# Designing a minibinder for a DRBM domain-containing protein

The target is a DRBM domain-containing protein from Euteleosteomorpha.

Target sequence: MLAKLQSLSGSSEITWMPKPSVRFENLRNSSAEKITLLRRNPLSIPNTDYIQMMLELSKEQGFEVTYFDIDELTVNGQYQCLAELSTSPVTVCHGTGITCSNAHNDAAHSALQYIKIMAAIK

Starting binder: SKKFSKLISRFKKYYSLLKSAKKSPFSGGDKKVINEFFEAIKEFLKFLEDDDDDDEDDEDEEELLEMKQEMQTILFMILRKKQ

All structures and binding outcomes here are computed; none is measured.

## Phe26His + Leu48Tyr + Glu49Thr

Binder Phe26 rests against target Ile70 and Glu72, and binder Leu48 against target Ile117. Binder Glu49 hydrogen-bonds to the target's Leu43 backbone and forms a salt bridge with its Lys116. According to the prediction, these changes make the binder far worse at holding the target. No reliable bound structure emerges, and no single change can be blamed.

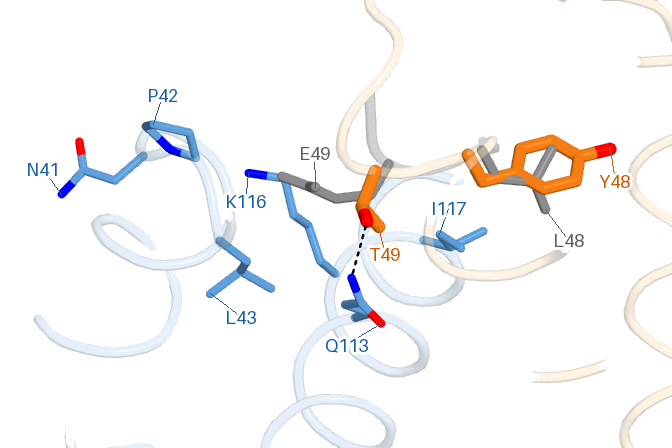
Glu49Thr and Leu48Tyr near target Leu43, Lys116 and Ile117, with old side chains gray, new ones orange and target residues blue. Each close-up shows one of several predicted models, with close polar atoms joined by dashes; the description keeps to bonds found in a majority of the models.

## Lys31Met + Lys42Gly + Arg80Lys

Binder Lys31 hydrogen-bonds to the target's Leu73 backbone, binder Lys42 bonds with target Thr96 and Asp106, and binder Arg80 has no lasting contact. This variant is worth a look, because it severely impairs predicted binding. Its placement is uncertain. Neither methionine nor glycine can replace lysine's charged tip, which may contribute.

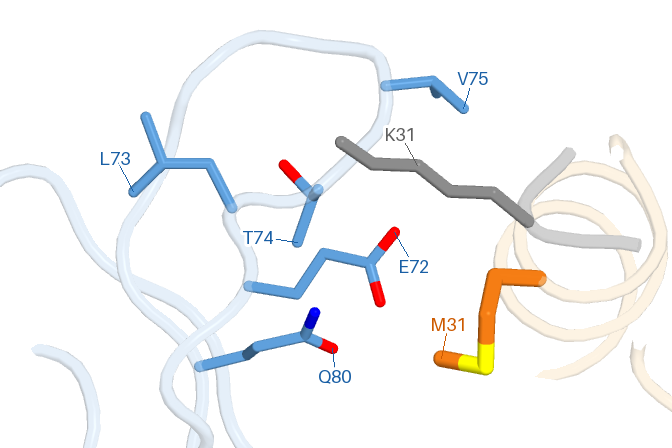
Lys31Met near target Glu72, Leu73, Thr74 and Val75.

## Phe38Leu

Phe38, in the binder's second helix, lies against target His94. Per the model, leucine here probably lowers affinity sharply. The binder finds no convincing position, suggesting that His94, on a target strand, favors a flat ring over a branched side chain.

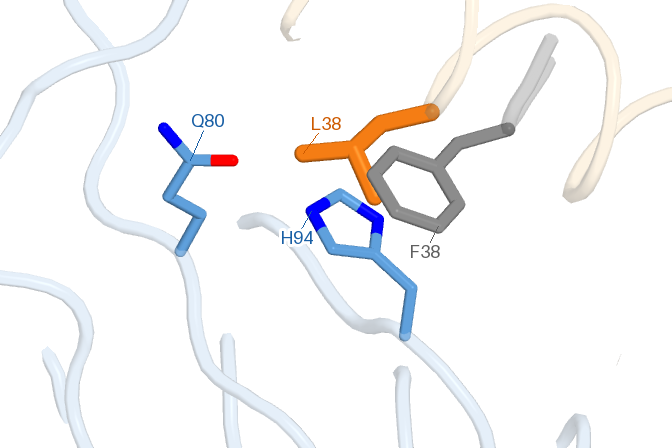
Phe38Leu, overlaid on the earlier pose, near target Gln80 and His94.

## Leu45Met

Binder Leu45 meets a target helix at Ser110, Gln113 and Tyr114. According to the prediction, methionine leaves the binder about as good at holding the target. Met45 trades target Ser110 for Ile117, while the binder's Glu49 salt bridge and Lys68 hydrogen bond disappear. Gains and losses may cancel, and the template keeps leucine.

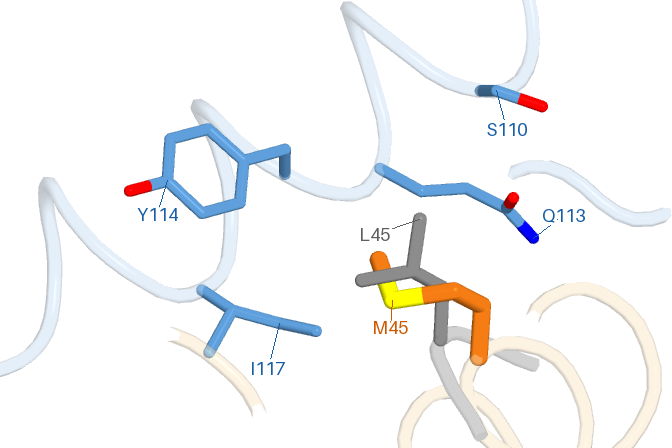
Leu45Met beside target Ser110, Gln113, Tyr114 and Ile117.

## Gln69Asn

Gln69, in the binder's third helix, hydrogen-bonds to the target's Val90 backbone and touches its Tyr114. Shortening it deserves attention, because it improves predicted binding. Asn69 makes no lasting contact in this structure, so its contacts do not explain the gain. This variant becomes the template.

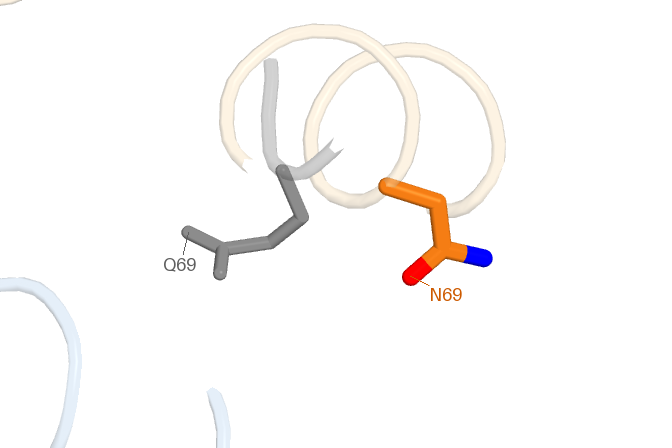
Gln69Asn, with the old binder overlaid on the new pose and no target residue close enough to draw.

## Glu49Phe

In the template, binder Glu49 bonds with the target's Leu43 backbone, Gln113 and Lys116. Per the model, phenylalanine probably weakens affinity greatly. The ring lies against target Gln113, Lys116 and Ile117, and binder Leu45 loses touch with Gln113. Nonpolar contact seems a poor substitute for hydrogen bonds and a salt bridge.

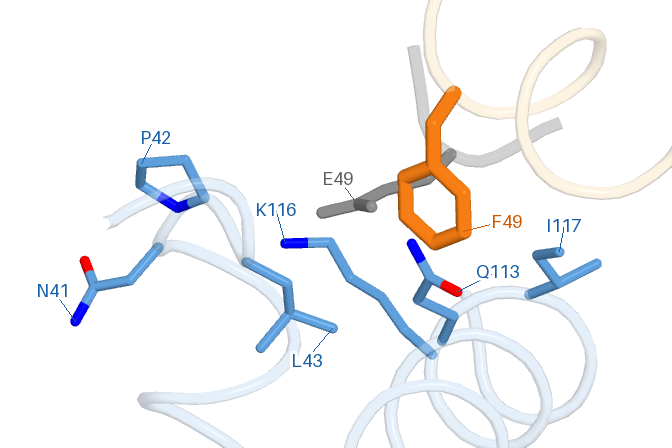
Glu49Phe among target Leu43, Gln113, Lys116 and Ile117.

## Glu43Ile + Asp54Lys + Gln72Tyr

Binder Glu43 and Asp54 have no regular partners, while binder Gln72 touches target Thr91 and Tyr114 and hydrogen-bonds to the target's Val92 backbone. The prediction has these changes making the binder much worse at holding on. Ile43 and Lys54 stay unengaged, and Tyr72 lies along target Val92, Cys93 and His94 without the hydrogen bond. That makes tyrosine the leading suspect, though this variant cannot isolate it.

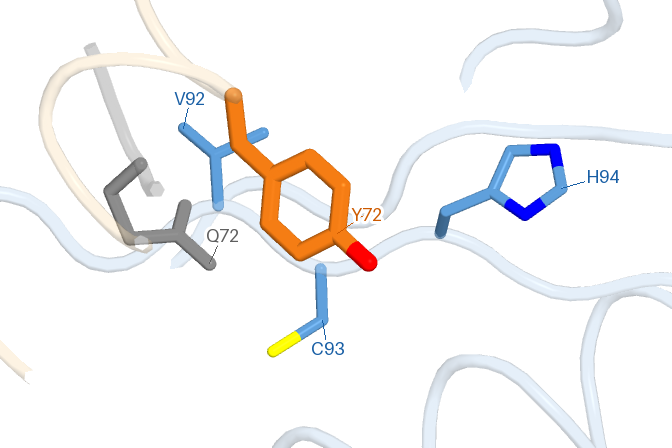
Gln72Tyr near target Val92, Cys93 and His94, with the old binder overlaid on the new pose.

## Asn35Pro + Asp54Leu + Ile78Leu

Binder Asn35 touches target Val75, binder Asp54 has no stable partner, and binder Ile78 only grazes target Leu82. The combination merits a look, because it badly impairs modelled binding. No dependable complex forms. Proline lacks the backbone NH that a helix needs, so it may distort the binder's second helix.

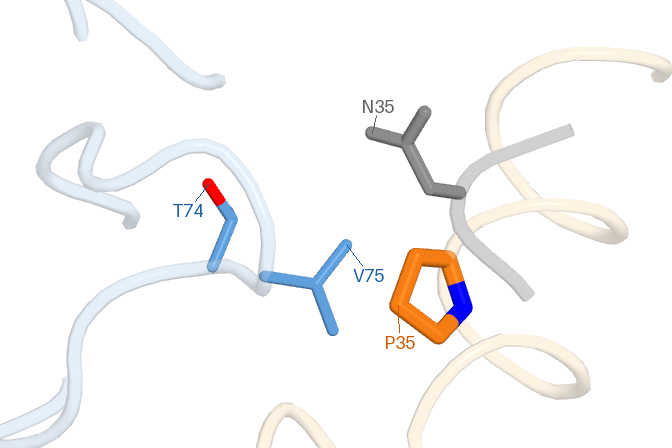
Asn35Pro beside target Thr74 and Val75.

## Phe38Leu + Leu75Ile + Arg80Lys

Binder Phe38 contacts target His94, binder Leu75 contacts target Val92, and binder Arg80 has no consistent partner. Per the model, this set probably cuts affinity steeply. The bound position is unresolved. Phe38Leu alone did the same to the starting design, so it may be enough to explain this.

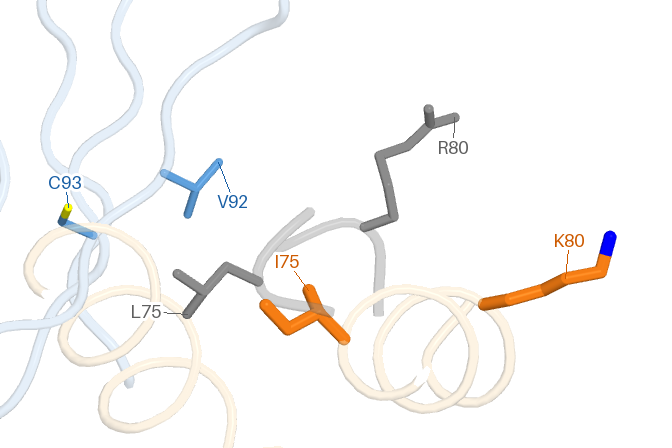
Arg80Lys and Leu75Ile, overlaid on the earlier pose, with target Val92 and Cys93.

## Glu49Phe + Asp52Ala + Thr73Val

Binder Glu49 bonds with target Leu43, Gln113 and Lys116, whereas binder Asp52 and Thr73 make no lasting contact. According to the prediction, this variant is worse at holding the target. Phe49 touches those residues and target Pro42 without polar bonds, and binder Leu45 loses its contacts with the target helix. Ala52 stays free, while Val73 reaches target Val92. The drop is milder than with Glu49Phe alone, so the accompanying changes may partly compensate.

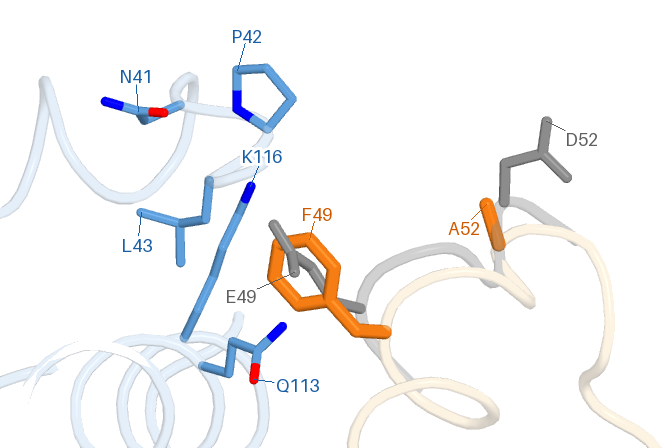
Glu49Phe and Asp52Ala, with target Pro42, Leu43, Gln113 and Lys116.

## Lys32Phe

Binder Lys32 only brushes target Val75. Phenylalanine here is worth examining, because it impairs predicted binding. The ring settles on Val75 and binder Asn69 gains a hydrogen bond to the target's Val92 backbone, but binder Lys31 loses target Thr74. These contacts do not clearly explain the decline.

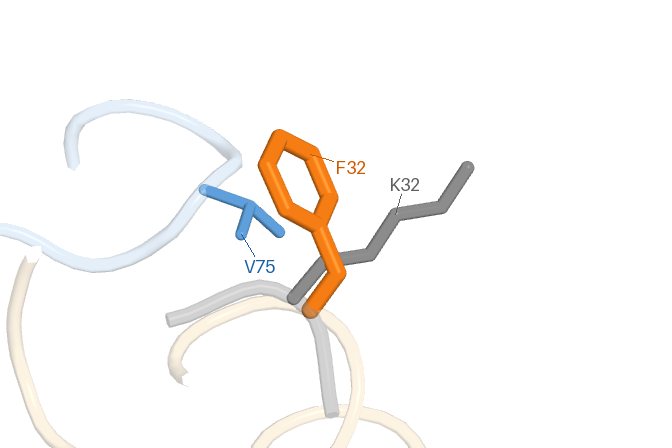
Lys32Phe next to target Val75.

## Phe38Leu with Asn69 in place

Binder Phe38 still rests on target His94 in the template. Per the model, leucine probably causes a large fall in affinity here too. Again no credible pose appears, supporting the inference that this site needs a ring.

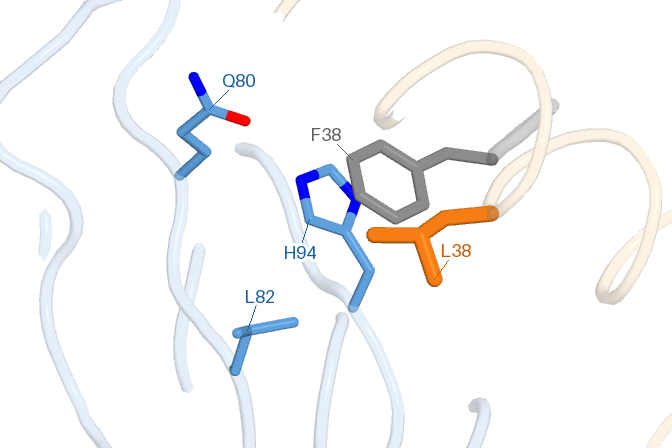
Phe38Leu, overlaid on the earlier pose, near target Gln80, Leu82 and His94.

## Gln72Tyr

Binder Gln72 touches target Thr91 and Tyr114 and bonds to the target's Val92 backbone. According to the prediction, tyrosine alone makes the binder far worse at holding the target. It again lies along target Val92, Cys93 and His94, and binder Leu79 picks up target Ile70. The bulky ring may shift the binder's third helix, besides giving up the hydrogen bond. This change could account for the earlier three-change result.

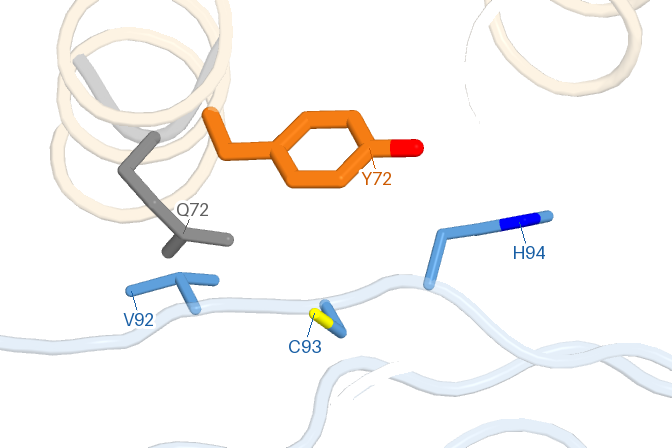
Gln72Tyr beside target Val92, Cys93 and His94, with the old binder overlaid on the new pose.

## Lys31Met

Binder Lys31 hydrogen-bonds to the backbone of Leu73 in a target loop, and touches neighboring Thr74 and Val75. Methionine is worth a look, because it strongly impairs computed binding. Met31 touches target Glu72 and Val75 but loses the bond. Binder Asn35 gains hydrogen bonds to the loop region, while binder Ser27 loses target Glu72. Lysine's amino group appears to matter more than these new bonds.

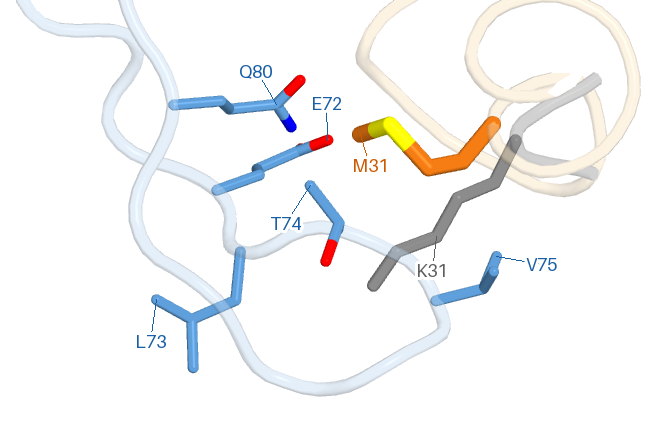
Lys31Met against target Glu72, Leu73, Thr74 and Val75.

## Phe26Leu

Phe26, in a binder loop, covers target Ile70 and Glu72. Per the model, leucine probably reduces affinity drastically. The binder cannot be placed with confidence. Leucine is also hydrophobic, so the ring's size and shape may be what counts.

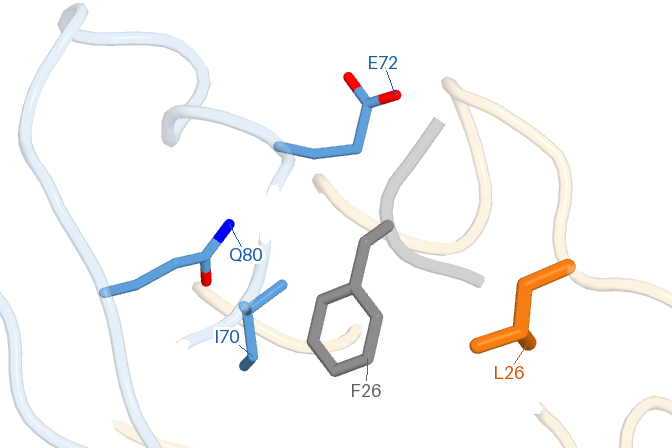
Phe26Leu, overlaid on the earlier pose, near target Ile70, Glu72 and Gln80.

## Lys31Leu + Glu49Gly + Leu75Met

Binder Lys31 bonds to the target's Leu73 backbone, binder Glu49 to target Leu43, Gln113 and Lys116, and binder Leu75 touches target Val92. According to the prediction, these changes leave the binder far less able to hold the target. No trustworthy pose results. Losing the charged groups at binder positions 31 and 49 is a plausible cause, since each single replacement was costly.

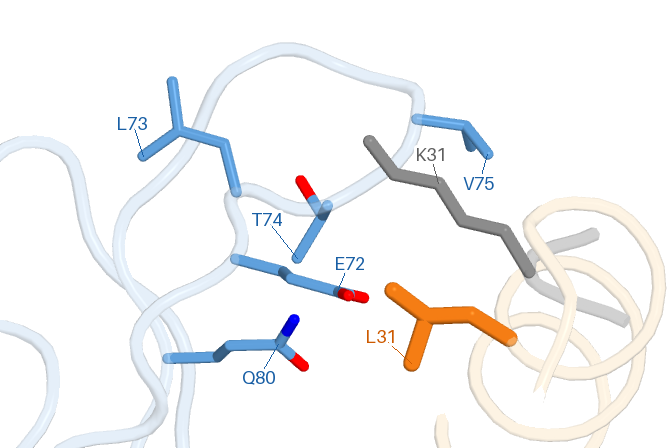
Lys31Leu near target Glu72, Leu73, Thr74 and Val75.

## Phe38His + Asp54Pro + Leu79Ala

Binder Phe38 lies on target His94, binder Asp54 has no stable partner, and binder Leu79 contacts target Phe68, Leu82, Glu84 and Val92. This set deserves attention, because it improves predicted binding. His38 lies against target His94, Gly95 and Thr96, hydrogen-bonding to His94 and Thr96. Pro54 stays unengaged, and Ala79 retains only target Phe68. Binder Asn69 also gains a bond to the target's Val92 backbone. Histidine plausibly helps by keeping a flat ring while adding polar atoms, but no variant isolates it. All three changes are carried forward.

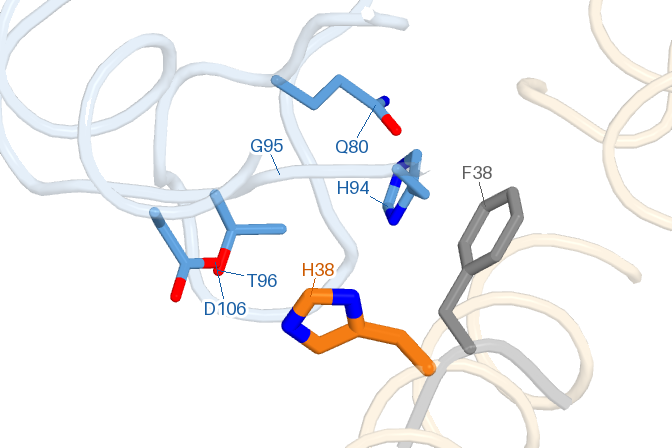
Phe38His near target His94, Gly95, Thr96 and Asp106.

## The final design

The best design carries Phe38His + Asp54Pro + Gln69Asn + Leu79Ala. It is predicted to bind far better than the start, with a confidently modelled interface.

Final binder: SKKFSKLISRFKKYYSLLKSAKKSPFSGGDKKVINEFHEAIKEFLKFLEDDDDPDEDDEDEEELLEMKNEMQTILFMIARKKQ

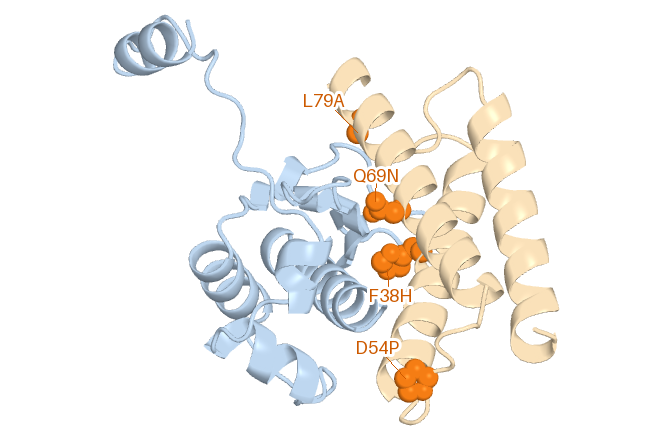
The final complex, with the target pale blue, the binder pale orange and the changed side chains as orange spheres.

## What this target wants from a binder

The predictions favor rings at two binder positions: phenylalanine at 26, over target Ile70 and Glu72, and histidine or phenylalanine at 38, against target His94. They also favor charge at binder Lys31, which bonds with target Glu72 and the Leu73 backbone, and at binder Glu49, which bonds with target Leu43, Gln113 and Lys116. Along the target's Val90 and Val92, they favor the slim amides of binder Asn69 and Gln72.

Binder position 45 accepts leucine or methionine against the target helix. Binder Leu48 and Leu65 also meet that helix, binder Phe76 covers the target's strands, and binder Lys42 pairs with target Asp106, though none of these four was changed alone.

The predictions argue against leucine at binder positions 26 and 38, nonpolar replacements at 31 and 49, tyrosine at 72 and phenylalanine at 32. Above all, they discourage trading a hydrogen bond or salt bridge for nonpolar contact at positions 31, 49 and 72.